# Design review: a minibinder against a pentatricopeptide repeat protein

A phenylalanine on one of the target's helices was the landmark of this site, with a cluster of binder side chains gathered around it. The target was a pentatricopeptide repeat-containing protein from Forsythieae, and the binder was a helical miniprotein of 77 residues. All structures and outcomes here are a model's predictions, untested by experiment.

Target sequence: MIFSRLVEAKAARAAKCFLEETMFEPETGCLESYIECLFENELVEEALDVFEQLKMAGHCVSLKTWNSTMLQSVKAKRVDVVWKLYGDMLEYDVVSDVDTIGYLVQAFCMENNTAKCHKTSSTGFGGRTCSEQCCLQ

Starting binder: MSLYEYAREKLKEHRVKYKGSPEDREILRILEEYLDKAEKSGDPEVVESVAEIILRVLEKLDKRYEKKKKKKKKKRQ

This is the structural model for those sequences.
């Protein structure tokens, strides 16, 4: 109850602290919402860690959560993670969709375009000026 | 043979192979759309990149498909 209210309120750090200070084990659906909350607060590594735990424990993770995790990995420029996630989807018999394939395409194009540093700037990734958006990588 | 031509050939081949698998055929349809879009772009680098992605995806799908096929045959022993 407390944990799910913190997640609903988008209080990612409070929810994280609650889990660290207690032995509470949320249900799958609640953990999926927590992953979304972590991503919304730009806590990418934490979200990936929770996702990995959920997957390894054998929970039935929704396609929505798989796709959201892939999208966030693209945004974080973690191309290696995107391809690993796709391999995992296939291993766990998760049915891919057009969004899934689109994220793979984006990840591959990012690899090929890193040296160009480019795109003419206009990415507008929700923030107007993100220095971490540099295409030098 | 260009990477584009090879990818088209593999997609055609897999369309027959996956006749009994609607979910795999849907992935093939999506990949074909991307290759069509890449071709219409007129940019050879885009076409080659998309063709490479397609071949990677097909390799993974095929591996899973063959694994499932072996499981079905083993059940008849």

In the starting design, S49, E52, I53 and R56 of the binder's third helix surrounded that phenylalanine, F108. The same helix ran past target W83, Y86 and L90, with salt bridges to K116 at one end and D93 at the other. The second helix lay along the target from V95 to V105. Each mutant was made from, and compared with, the parent sequence, meaning the best design at that point. All mutations were in the binder, and residues numbered 83 or higher belong to the target.

## The third helix at Y86 and C109

V57L ranked worse than the parent sequence and was dropped. Valine had rested against target Y86, whereas the leucine mutant could not be placed reliably on the target. A longer side chain may have crowded the aromatic ring, although no dependable structure was available to show it.

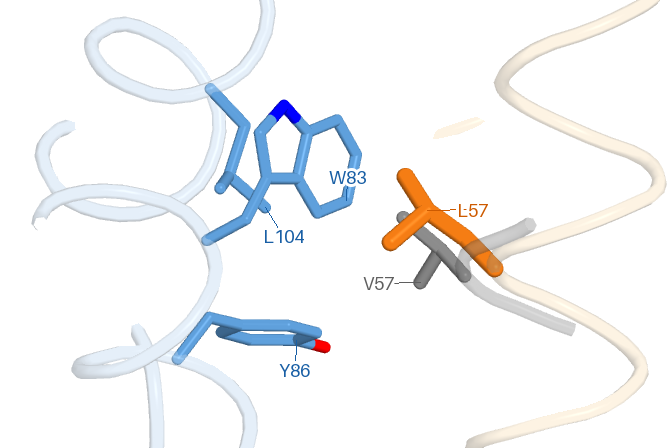
V57L laid onto the earlier pose near target W83, Y86 and L104, with the old side chain gray, the new one orange and target residues blue. Dashes in these pictures mark polar contacts in a single prediction; a bond that most other predictions lack is treated as absent in the text.

V46M made the design more likely to bind, by the model, and was carried forward. Valine had made no consistent contact, while methionine reached target C109. Its longer, flexible, nonpolar side chain probably bridged a gap that valine could not span.

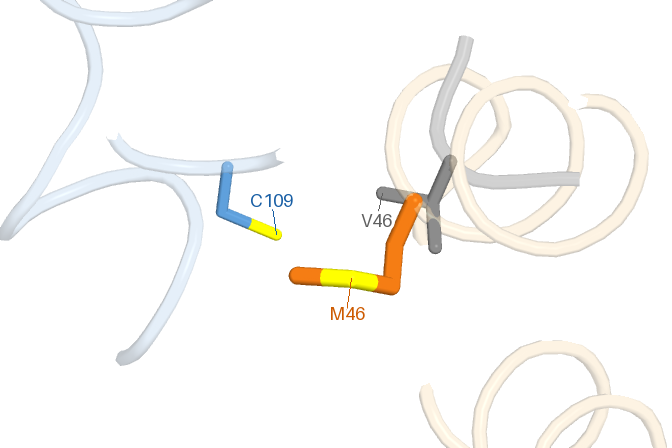
V46M beside target C109.

## The second helix and the loop from D93 to D97

I27V ranked better and joined the parent sequence. Isoleucine had sat against target S96 and I101, but valine only grazed these and Y86. Elsewhere, binder L61 replaced K60 against target L90. Removing a methyl group may have let the helices settle differently, since the local contacts alone did not explain the gain.

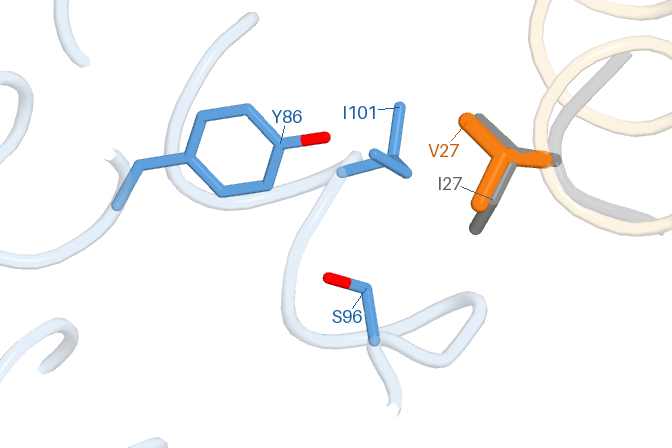
I27V with target Y86, S96 and I101.

K68N left the ranking about where it was and was not kept. Lysine's salt bridge to target D93 disappeared, and asparagine formed nothing lasting in its place. That ion pair appeared to contribute little by itself.

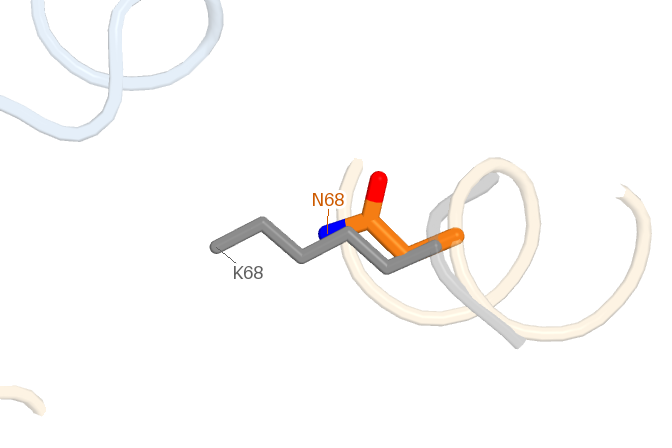
K68N, with the old binder laid onto the new pose and no target residue near enough to draw.

With I30V, the model judged binding less likely, so isoleucine stayed. Both side chains contacted target V98 and I101, leaving no lost partner to account for the result. Valine may simply have filled the space between those nonpolar residues less completely.

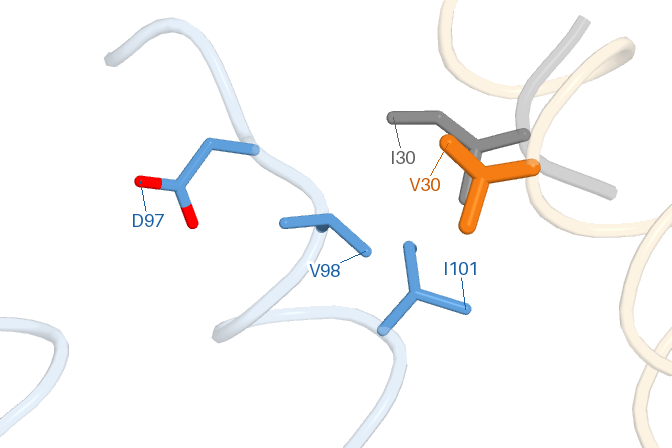
I30V with target D97, V98 and I101.

E26M ranked level with the parent sequence and was set aside. Glutamate had no regular partner on the target, and methionine only brushed V95, S96 and D97. Such a glancing approach to the loop presumably buried too little surface to matter.

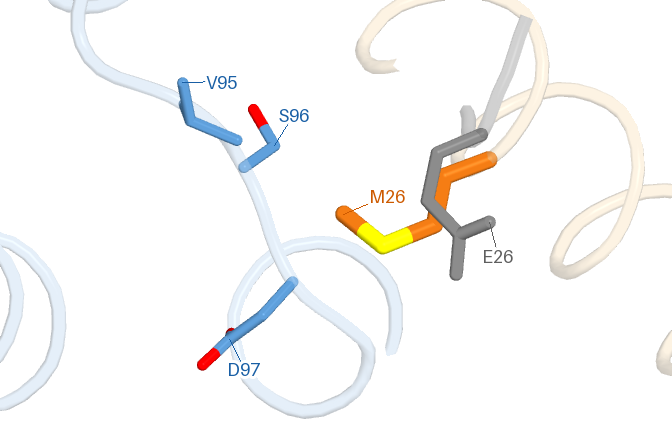
E26M alongside target V95, S96 and D97.

## The third helix at L90 and F108

R64V ranked far worse, and arginine was retained. Valine still touched target L90, as arginine had, so the contacts did not explain so large a fall. Arginine's reach and positive charge may have suited the acidic neighborhood of target E91 and D93, and valine offered neither.

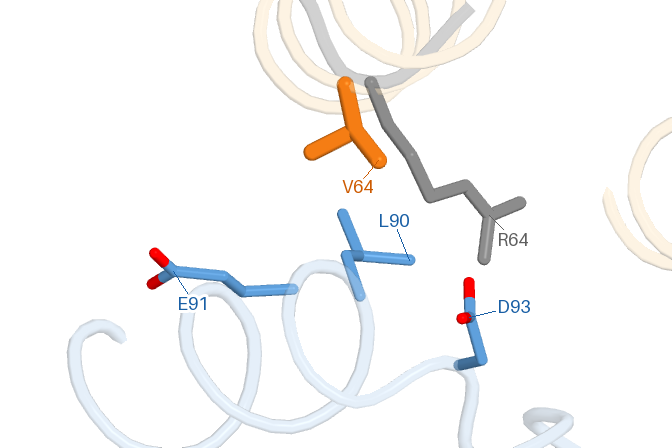
R64V with target L90, E91 and D93.

The E52Q mutant was about as likely to bind as its parent, by the model, and was not adopted. Glutamine lay against target F108 just as glutamate had, although binder R56 lost its contact with that residue. The two side chains are similar in size, which suggested that the charge at position 52 mattered little.

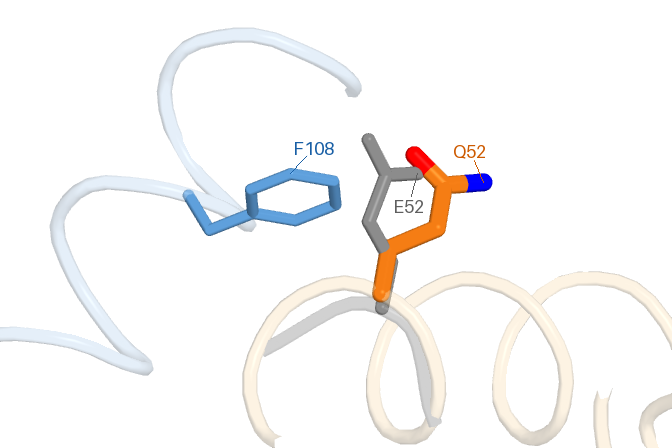
E52Q next to target F108.

## The nonpolar face around I101 and W83

Y34H made binding far less likely in the model and was discarded. Tyrosine had covered target I101 and V105, while histidine kept only V105. Binder V57 also lost a contact that it made with target W83 in the parent sequence. The smaller, more polar ring was probably a poor cover for this hydrophobic patch.

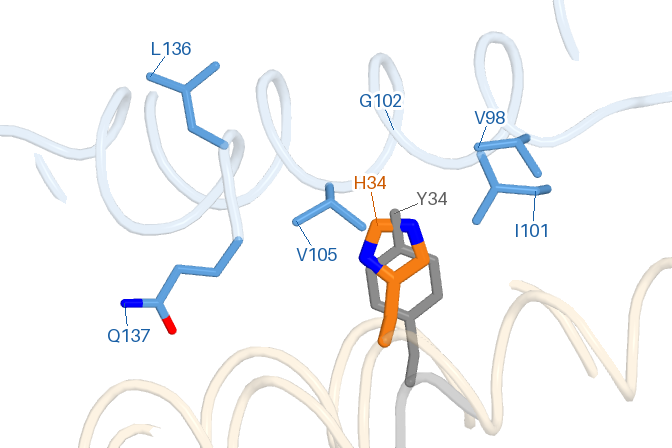
Y34H among target V98, I101, G102, V105, L136 and Q137.

V57R ranked far worse, leaving valine in place. Valine had nestled against target W83 and Y86, but the model found no trustworthy arrangement for the arginine mutant. Together with V57L, this suggested limited room beside the rings, with the burial of a charge perhaps adding to the cost.

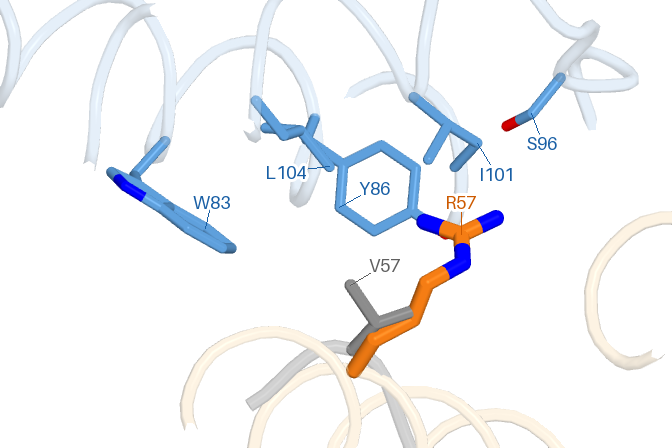
V57R laid onto the earlier pose, with target W83, Y86, S96, I101 and L104.

## The rim at K116, D93 and L136

E45D made no appreciable difference to the ranking and was not carried forward. Glutamate had formed a salt bridge with target K116, which the shorter aspartate scarcely reached. Water competes well for exposed charges, which may be why the bridge was dispensable.

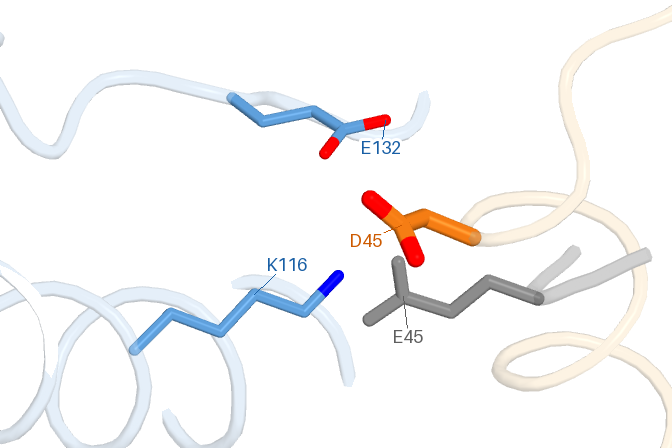
E45D with target K116 and E132.

By the model, R64H was far less likely to bind, and the parent sequence stood. Histidine kept arginine's contact with target L90 and added hydrogen bonds to the L90 backbone and to D93. However, binder L61 came away from L90, and K68 lost its salt bridge to D93. Like valine, histidine is shorter than arginine and is usually uncharged, so both results pointed to a need for length, positive charge or both.

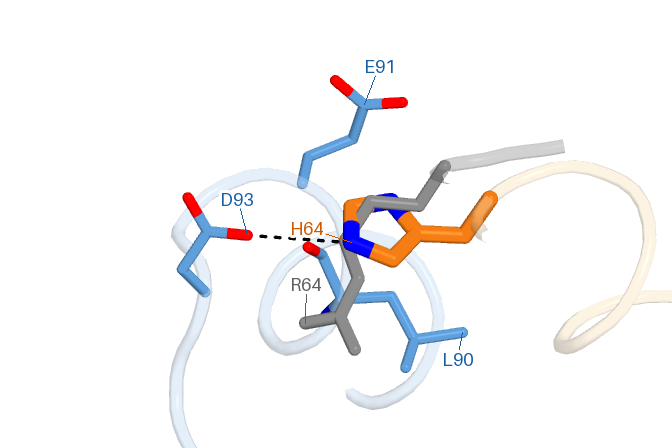
R64H beside target L90, E91 and D93.

A38Q ranked worse and was rejected. Alanine had lightly touched target L136, whereas glutamine held no stable contact. So faint a contact hardly explained the decline, though a larger polar side chain may have been awkward to accommodate there.

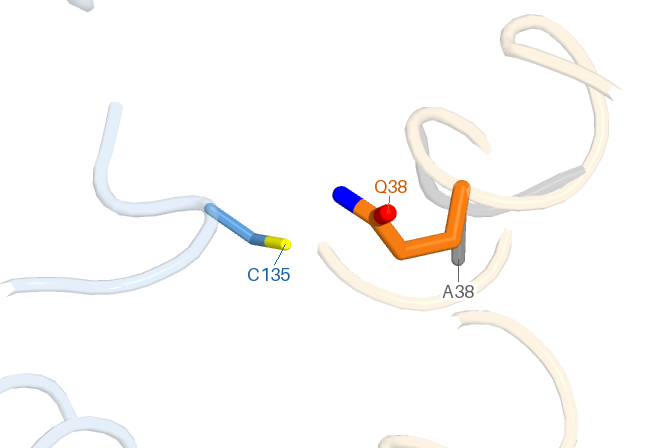
A38Q near target C135, with the old binder laid onto the new pose.

For E45L, the modelled likelihood of binding was essentially unchanged, and glutamate remained. Leucine gave up the salt bridge to target K116 without finding another partner, while binder K67 gained one with target E91. The new pair might have compensated, but E45D had already suggested that the K116 bridge counted for little.

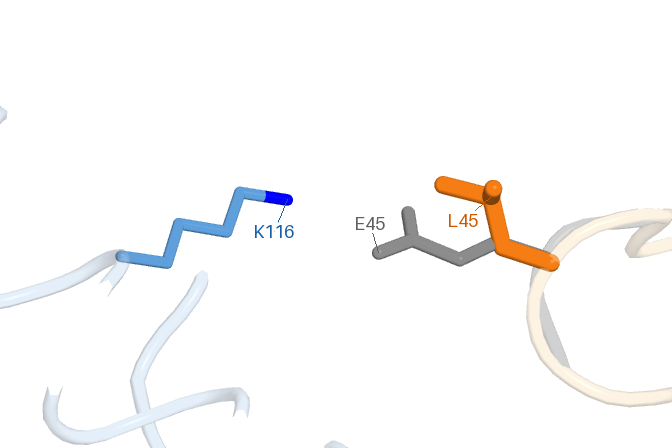
E45L with target K116.

## The surface around V105 and F108

I53V ranked better and became the parent sequence. Isoleucine had contacted target V105 and F108, and the smaller valine kept both while adding W83 and L104. On the second helix, L31 met target I101, and Y34 left V105 to lie against V98 and hydrogen-bond to its backbone. Binder V57 lost its contact with W83. These scattered changes suggested that trimming a central side chain let the binder seat more closely.

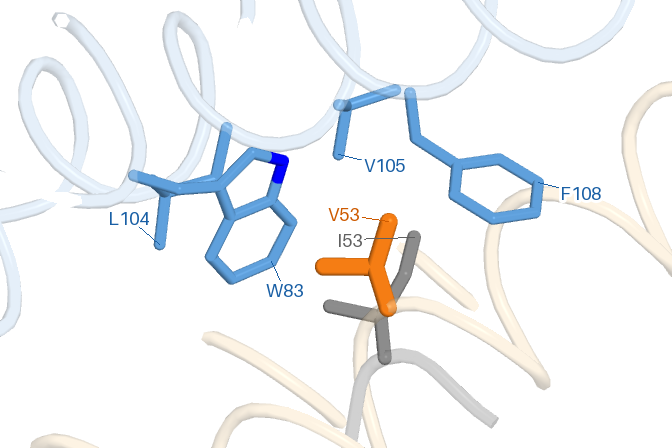
I53V among target W83, L104, V105 and F108.

S49I ranked about the same as that parent and was not taken up. Isoleucine preserved serine's contact with target F108 and also reached C109, but binder V53 no longer touched W83. The gain at one spot may have been offset by the loss at the other.

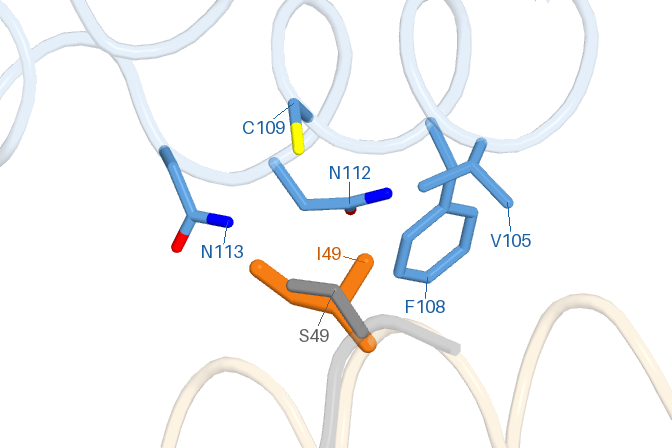
S49I with target V105, F108, C109, N112 and N113.

## The whole interface

The best design was I27V+V46M+I53V, which ranked far better than the starting binder and had a confidently predicted interface.

Final binder: MSLYEYAREKLKEHRVKYKGSPEDREVLRILEEYLDKAEKSGDPEMVESVAEVILRVLEKLDKRYEKKKKKKKKKRQ

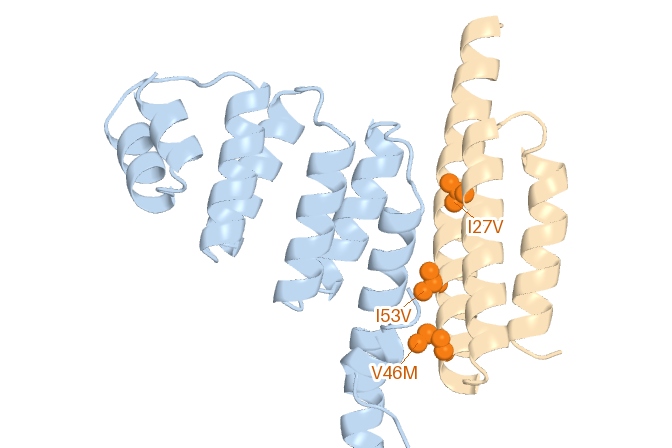
The final complex, with the target pale blue, the binder pale orange and the side chains of I27V+V46M+I53V as orange spheres.

On the binder's second helix, the predictions favored isoleucine over valine at position 30, against target V98 and I101, and the large ring of tyrosine at 34. In the final model, Y34 lay against V98, I101, G102 and Q137, hydrogen-bonding to Q137 and to the backbones of V98 and G102. Smaller residues were preferred on either side, with valine at 27 and alanine at 38.

On the third helix, they favored compact valines at 53 and 57, facing the surface formed by target W83, Y86, L104, V105 and F108. Long side chains suited the ends: methionine at 46 reached C109, Q133 and L136, while arginine at 64 lay on L90, hydrogen-bonded to its backbone and paired with D93. Positions 26, 45, 49, 52 and 68 tolerated the mutations tried, including the separate loss of either outer salt bridge. The changes to avoid, by the model, were added bulk at 38 or 57, a shorter side chain at 30 and, most of all, arginine at 57, histidine at 34, or a short, uncharged residue at 64.